The site on this CBS domain-containing protein from Bacteroidota poses a problem of mixed chemistry. Nonpolar side chains are spread across helices and strands, with charged and polar groups among them, so a binder must cover the greasy patches without stranding those groups away from water or a partner. The binding effects described here are plausible, but they and the structures are computed rather than measured.

Target sequence: MIARHLITEEILPLKTSNTGEEAISLMEELKVSHLPIVNGETLLGLISEQDIYDLNNLKQPLGNHKLSLKHPFVSEHQHLYDVLKLVSSLKLTLIPVLDDNEKYLGCISIQNLIRYMANSFALENPGGIIVLEMSENDYDLTEIAQIVQSNDAKVLSLFLGSHPESTRLEVAIKLNKTDIGAVLQTFDRYGYYVKASFGEEDDLESLKENYDSLINYLNI

Starting minibinder, 67 residues: SNNEPISFAMFMFLLFLAAELVRQAGSDEDKIEEKRKEFEEIVDKEGGNMKDFLKQFFDVLVEKARQ

Co-folded model of the target and the binder:
């Protein structure tokens, strides 16, 4: 799935001829805190609700103001996971999409991402979830897969990332089985650090007993 | 804290967690509300800048399950 197919046609960009008042009204109607400003086919940037309230005269066209706008965007060819990575790393509710010539094609709303993720792939399949934490030098996909498969499971999805202020690698793994106890024990035997996990052993009774532990995992 | 950027791995973990909690609740409205409260408590602490996304995502999964 690529970014072009995620564009929502319900969000019209602002023009430089729009006023601050019109921009605020549109943000309230669409329940967003950012909108793209486009001149012809050129993305000028994203304007925030705060940027508008900082204007001297909300009744004047946006083009009459000297604005310093952020310019985040994705290519029409970028995969859903690249879009999700940007959403998770940015404080934006909307992302512009450009073509190969940097011309504006539209934008992806957070609501479209939510709907698409709710209907897609590994999220629809039952299975346990494990997050490992390690140094980049210790990352070994072959060993991770071998540990999983040696316990009669399969990896459905694997995602890499780090906390923005950490050099440690985090590996999120979605399995095809909800009973992940054996997989967790094998990771421990191999010296892997399990930062967080959720599986069949986390039923209602287990969740009550481990609730603070799960929260502590996520806090650490 | 509340608005710190969340790591991509932890973001994906929370998306998968929402899906599993909704599956555990099934169609039982009392269980759905119990799982929602559990999820929202975790998200309020760990969701960072994606709290609203994650809460809305849970609601969409619940509506999908009712279909």
């Amino acid at each position: 799935m690529i970014a072009r197919h995620l564009i929502t046609e319900e969000i019209l960009p602002l023009k430089t001829s729009n006023t601050g008042e019109e921009a605020i009204s549109l943000m309230e109607e669409l329940k967003v805190s950012h909108l793209p400003i486009v001149n012809g086919e050129t993305l000028l940037g994203l304007i925030s609700e705060q940027d508008i309230y900082d204007l001297n005269n909300l009744k004047q066209p946006l083009g009459n103001h000297k604005l310093s706008l952020k310019h985040p965007f994705v290519s029409e060819h970028q995969h859903l996971y690249d879009v999700l990575k940007l959403v998770s790393s940015l404080k934006l509710t909307l992302i512009p999409v450009l073509d190969d010539n940097e011309k504006y094609l539209g934008c992806i709303s957070i609501q479209n991402l939510i709907r698409y993720m709710a209907n897609s792939f590994a999220l629809e399949n039952p299975g346990g979830i494990i997050v490992l934490e390690m140094s980049e030098n210790d990352y070994d996909l072959t060993e991770i897969a071998q540990i999983v498969q040696s316990n009669d499971a399969k990896v459905l999805s694997l995602f890499l990332g780090s906390h923005p202020e950490s050099t440690r690698l985090e590996v999120a793994i979605k399995l095809n089985k909800t009973d992940i106890g054996a997989v967790l024990q094998t990771f421990d035997r191999y010296g892997y650090y399990v930062k967080a996990s959720f599986g069949e052993e986390d039923d209602l009774e287990s969740l009550k007993e481990n609730y603070d532990s799960l929260i502590n995992y996520l806090n650490i | 804290s509340n608005n710190e950027p969340i790591s991509f791995a932890m973001f994906m973990f929370l998306l998968f967690l929402a899906a599993e909690l909704v599956r555990q609740a099934g169609s039982d409205e009392d269980k759905i509300e119990e799982k929602r409260k559990e999820f929202e408590e975790i998200v309020d602490k760990e969701g960072g800048n994606m709290k609203d996304f994650l809460k809305q995502f849970f609601d969409v999964l619940v509506e999908k399950a009712r279909q």

Binder helix 1 lies mainly against the target's strands, and helix 3 against its helices. Each variant is built on the template, the best design so far. Mutations are always in the binder, and target residues are identified as such.

## Variant 1: F13->Y, E20->D

In helix 1, F13 rests among target I129, V131 and F198, while E20 pairs with target K174 and hydrogen-bonds to the target G127 backbone. The mutations leave the predicted hold about as it was, and the template stays. Y13 adds a hydrogen bond to the target S197 backbone, and the shorter D20 keeps the salt bridge but loses its backbone bond. Gains and losses may cancel.

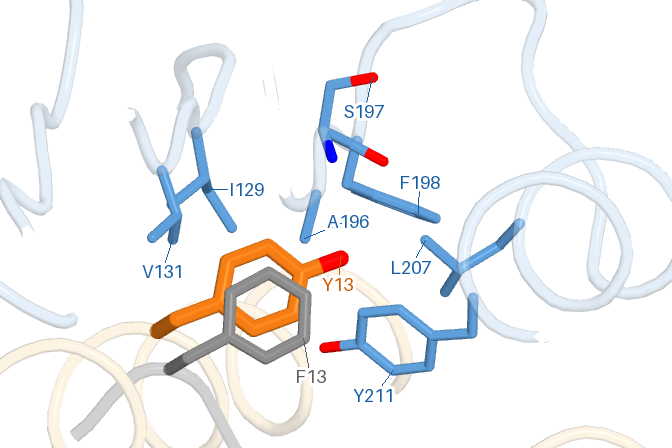
F13->Y near target I129, V131 and S197, with the old side chain gray, the new one orange and target residues blue. Dashes in these pictures mark polar contacts in a single prediction; some don't hold up in repeat predictions, and the text doesn't count them.

## Variant 2: K35->F, Q56->V

K35 in helix 2 grazes target L204, and Q56 in helix 3 leans on target I114. These mutations leave modelled binding essentially as is and are not kept. F35 finds no stable partner and V56 only brushes target I110, so the added hydrophobic surface probably goes unused.

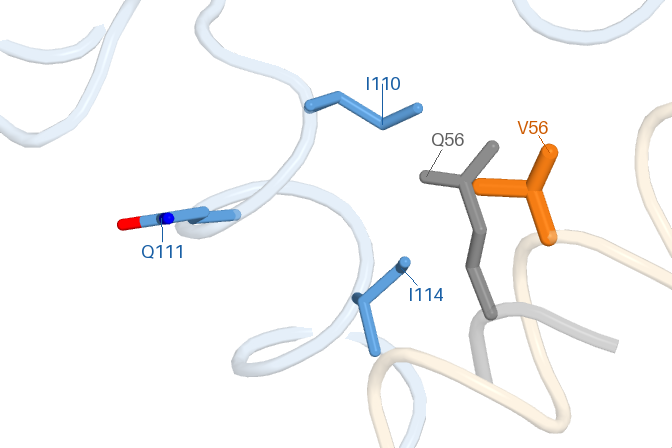
Q56->V beside target I110, Q111 and I114.

## Variant 3: F8->D, L15->F

In helix 1, F8 contacts target L84, K85 and F159, while L15 just reaches target M117 and L123. The variant is predicted to bind more weakly than the template and is dropped. D8 forms a salt bridge with target K85 and a hydrogen bond with target Y81, and F15 meets target M117. The polar bonds may not repay desolvation of a carboxylate, though either mutation could be responsible.

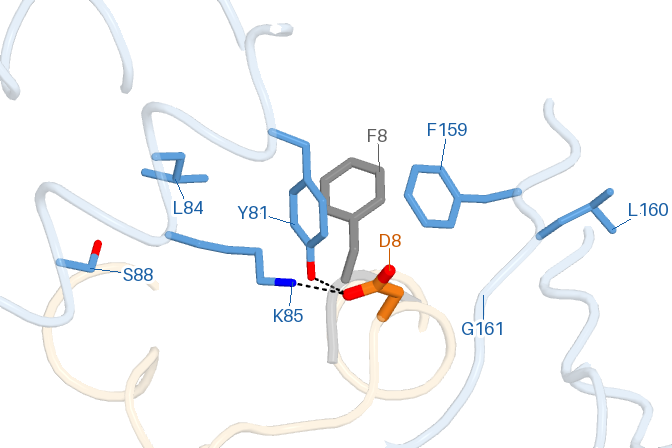
F8->D among target Y81, L84, K85 and F159.

## Variant 4: E34->D, K45->N

Neither E34 nor K45, both in helix 2, has a lasting target contact. Given these mutations, the variant is expected to roughly equal the template, which is retained. D34 and N45 also lack stable partners, which likely explains the indifference.

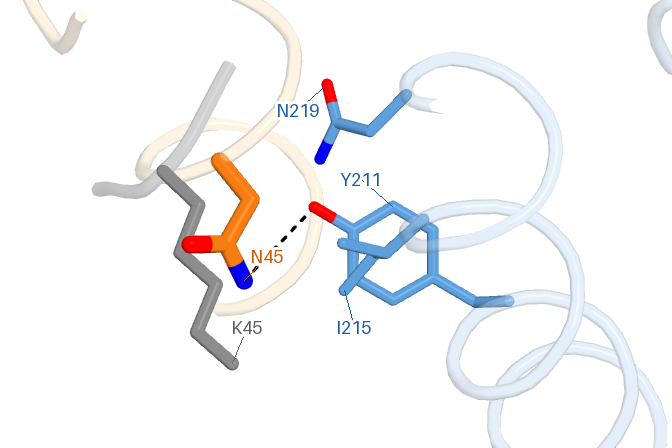
K45->N with target Y211, I215 and N219.

## Variant 5: E46->Y, N49->D

E46 in helix 2 skims target I215 and L218, and loop residue N49 touches target K91. Taken together, the mutations appear binding-neutral in the prediction and are not adopted. Y46 lies against target Y211 and I215 and hydrogen-bonds to target K208 and D212, while D49 loses target K91. The added contacts suggest a gain that does not materialize.

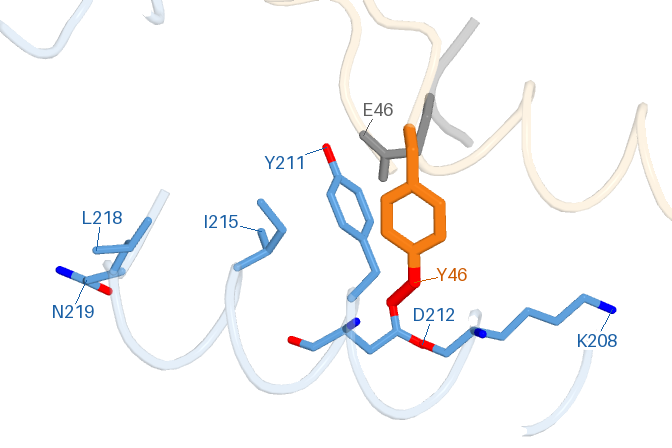
E46->Y near target K208, Y211, D212 and I215.

## Variant 6: F8->I, E20->K

These replace the ring touching target L84, K85 and F159 and reverse the charge facing target K174. The computed hold remains much as it was, so the template stands. I8 contacts target Y81. K20 loses the salt bridge but bonds to the target D202 backbone, and binder R23 pairs with target E200, possibly compensating.

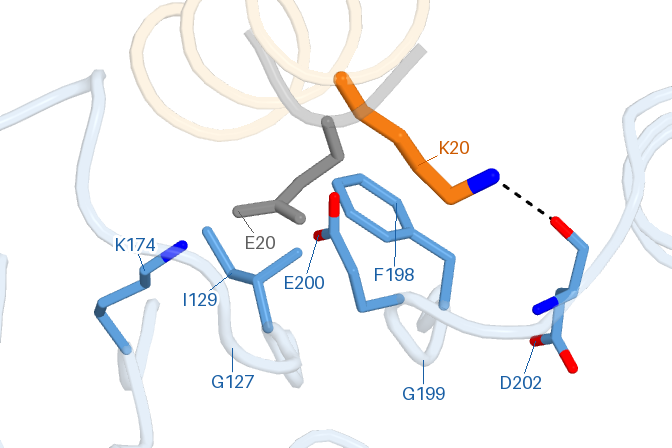
E20->K near target K174, F198, E200 and D202.

## Variant 7: F11->I, F13->L

In helix 1, F11 contacts target L84 and S88, and F13 spans target I129, V131, A196, S197, F198 and L218. The pair greatly weakens predicted binding and is rejected. I11 scarcely reaches target L84, L13 keeps only target I129 and V131, and binder M10 loses target V131 and K195. Smaller aliphatic groups probably underfill the space the rings occupied, although their separate costs are unknown.

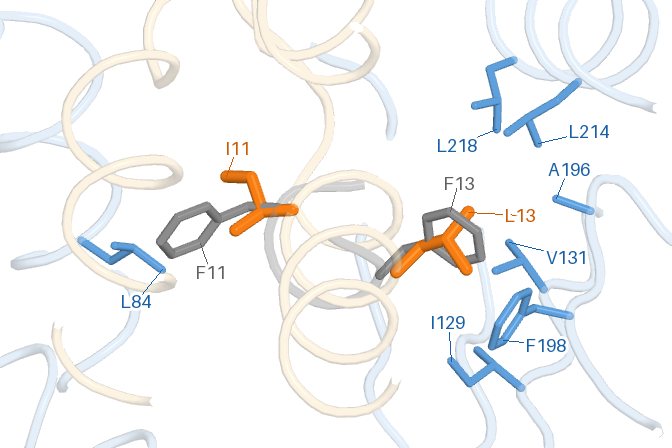
F11->I and F13->L with target L84, I129, V131 and F198.

## Variant 8: L15->N, M50->F

L15 has only glancing contact with target M117 and L123, while M50 in helix 3 sits against target V87 and S88. The variant is predicted to bind more tightly and becomes the template. F50 covers target Y81, L84, K85 and S88, and N15 touches target F121. A broad, rigid ring plausibly suits this helical face, but neither mutation is tested alone.

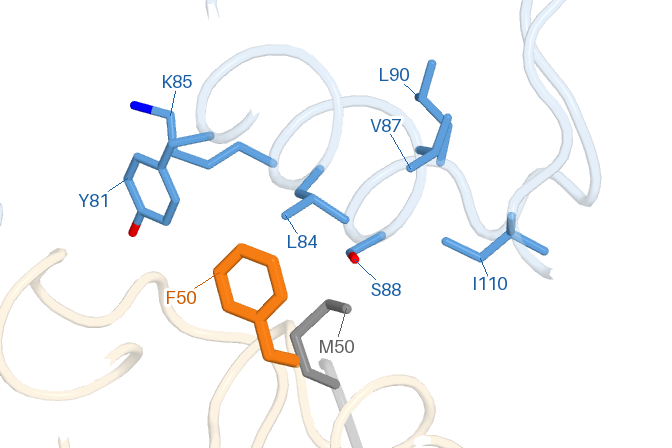
M50->F beside target Y81, L84, K85 and S88.

## Variant 9: V60->S, K64->Y

In helix 3, V60 contacts target I114, R115 and A118, while K64 touches target A118 and hydrogen-bonds to target N119. The variant is expected to about match the template and is set aside. S60 retains only faint contacts, and Y64 meets target N119 without the hydrogen bond. This end of the helix may contribute little.

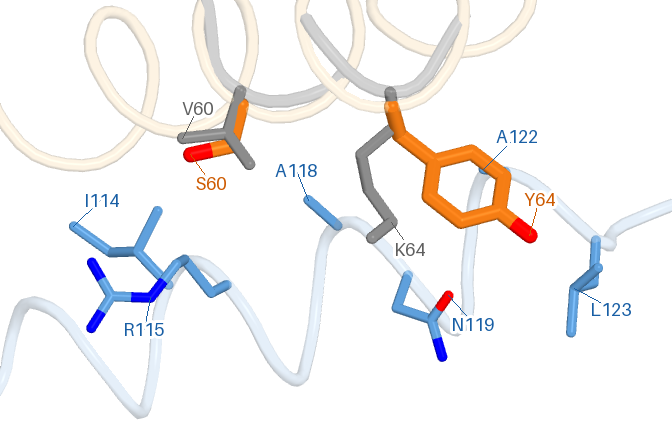
V60->S and K64->Y along target I114, R115, A118 and N119.

## Variant 10: M10->Y, F11->Y

In helix 1, M10 contacts target V131 and K195, and F11 now meets target Y81, L84 and M117. Together the mutations appear neutral for modelled binding, leaving the template in place. Y10 keeps target V131 and Y11 keeps target L84, while binder F16 and A19 gain target L123. Preserved bulk may explain the tolerance.

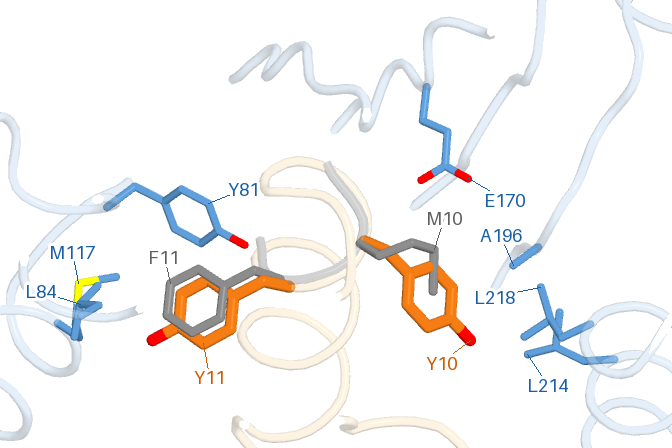
M10->Y and F11->Y with target Y81, L84, M117 and A196.

## Variant 11: M12->L, F53->L

M12 in helix 1 touches target F121 and F159, and F53 in helix 3 nestles among target L84, I110, I114 and M117. The mutations leave the predicted hold far looser and are discarded. L12 keeps the same partners, whereas L53 loses target L84 and M117. This points to incomplete filling at position 53, without excluding a cost at position 12.

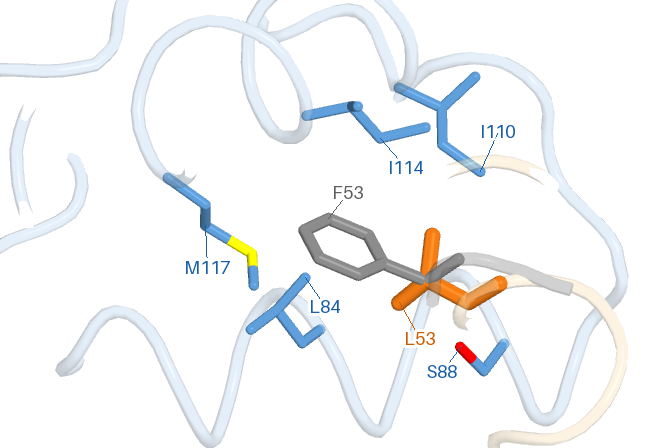
F53->L among target L84, I110, I114 and M117.

## Variant 12: F8->Q, R23->Y

F8 now lies against target Y81 and F159, and R23, farther along helix 1, touches target P126. These mutations weaken computed binding, so the template is unchanged. Q8 keeps target Y81 but loses target F159, while Y23 still meets target P126. Reduced hydrophobicity at position 8 may matter, since isoleucine also loses that contact yet is tolerated, but Y23 could share the blame.

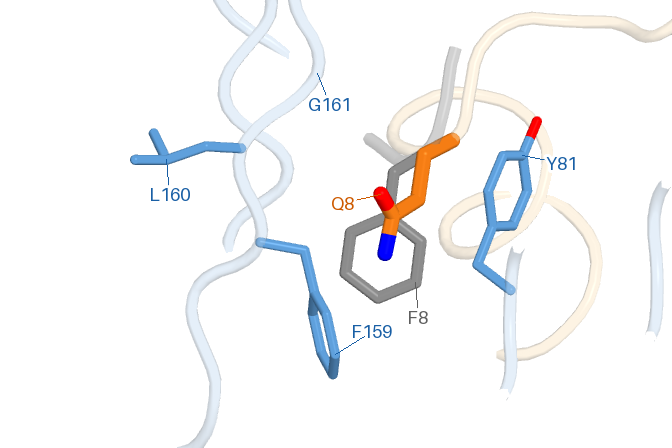
F8->Q beside target Y81 and F159.

## Variant 13: N3->S, L17->M

Loop residue N3 brushes target K91, and L17 in helix 1 rests on target F198. Variant and template are predicted to bind about equally, and the template stays. S3 has no persistent contact, while M17 keeps target F198 and adds target L207. Methionine likely performs the same nonpolar role as leucine.

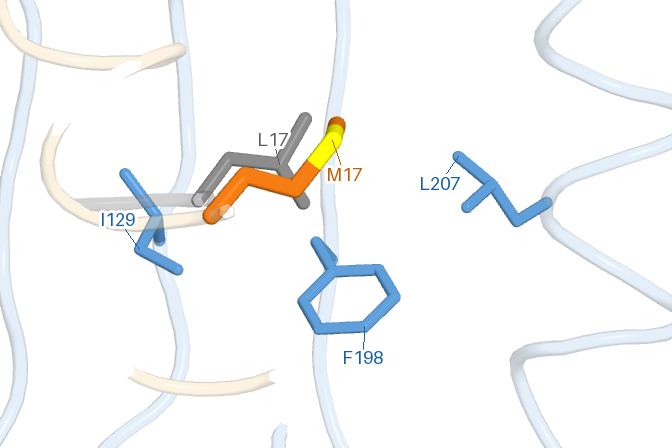
L17->M near target I129, F198 and L207.

## Variant 14: F13->Y, F16->M

F13 covers the strand patch around target I129, V131 and F198, and F16, a turn away, contacts target F121, E124, I129, F159 and K174. Given these mutations, the variant is expected to surpass the template in binding, and it takes over that role. Y13 contacts target I129, V131 and A196, M16 keeps all its predecessor's partners except target E124, and binder E20 gains a salt bridge with target K174. Flexible methionine may fit better here. Y13 also occurs in neutral variant 1, but in a different background, so credit remains unassigned.

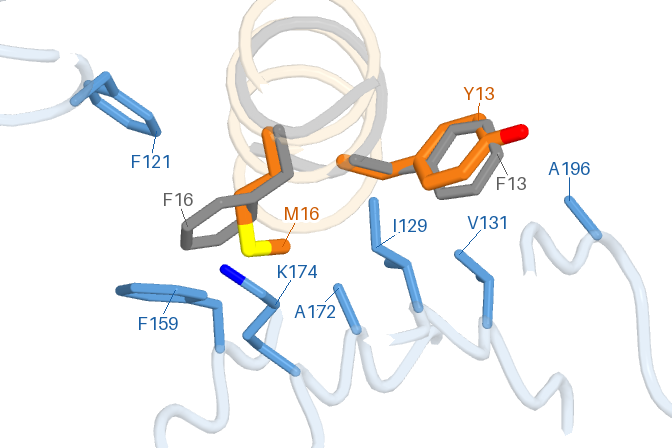
F13->Y and F16->M with target F121, I129, V131, F159 and K174.

## Variant 15: F8->M, K64->R

F8 contacts target Y81 and F159, while K64 lies along target A118, N119 and A122. Taken together, the mutations appear to strongly disfavor predicted binding and are not kept. The binder shifts on the target: M8 extends to target L160, E170 and A172, R64 pairs with target E124, and binder P5 and S7 lose contacts around target G161 to H163. The new contacts may come at the expense of a better overall seating.

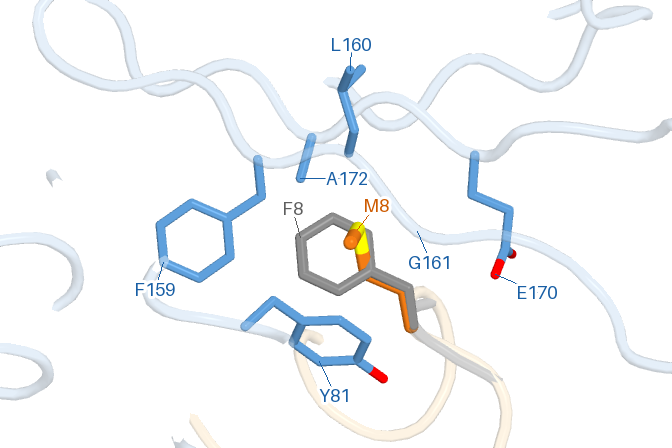
F8->M, with the old binder laid onto the new pose, near target Y81, F159, L160, E170 and A172.

## Variant 16: I6->P, N15->L

I6, in the loop before helix 1, hydrogen-bonds through its backbone to target Y81, and N15 touches target F121. The mutations leave the predicted hold tighter, and both are carried forward. P6 keeps the backbone bond, and the restored L15 contacts target M117 and F121. Proline may stiffen the loop, and leucine plausibly suits these nonpolar partners better than an amide, but the effects are not separated.

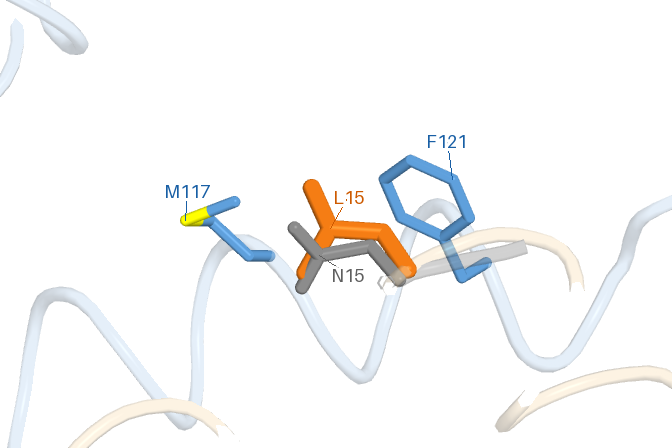
N15->L beside target M117 and F121.

## The resulting design

Variant 16 is the best overall, with predicted binding far better than that of the start. It carries I6->P, F13->Y, F16->M and M50->F, with position 15 back at leucine.

Final sequence: SNNEPPSFAMFMYLLMLAAELVRQAGSDEDKIEEKRKEFEEIVDKEGGNFKDFLKQFFDVLVEKARQ

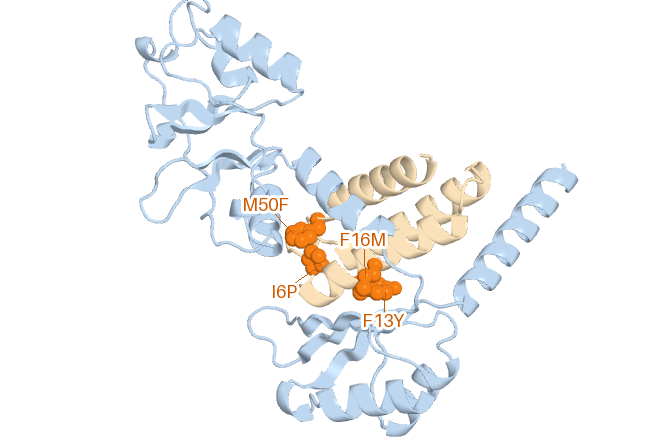
The whole final complex, with the target pale blue, the binder pale orange and side chains that differ from the start as orange spheres.

The predictions favor a broad nonpolar face built from binder helices 1 and 3. Against the target helices, they favor aromatic residues at binder positions 11, 50 and 53, covering target Y81, L84, I110, I114 and M117, with binder L15 and F57 beside target F121. Against the strands, they favor phenylalanine at position 8, an aromatic ring at 13 and methionine at 16, the last seen alongside Y13. Binder P6 and E20 supply polar links to target Y81 and K174, although the salt bridge appears replaceable.

The predictions argue against shrinking the rings at positions 11, 13 and 53 to aliphatic groups, and against aspartate, glutamine or methionine at position 8, where isoleucine is tolerated. All these preferences are inferred from paired mutations. The changes tried in helix 2 bring no expected gain, even when they add contacts, so the predictions favor filling the central hydrophobic patches over extending the rim.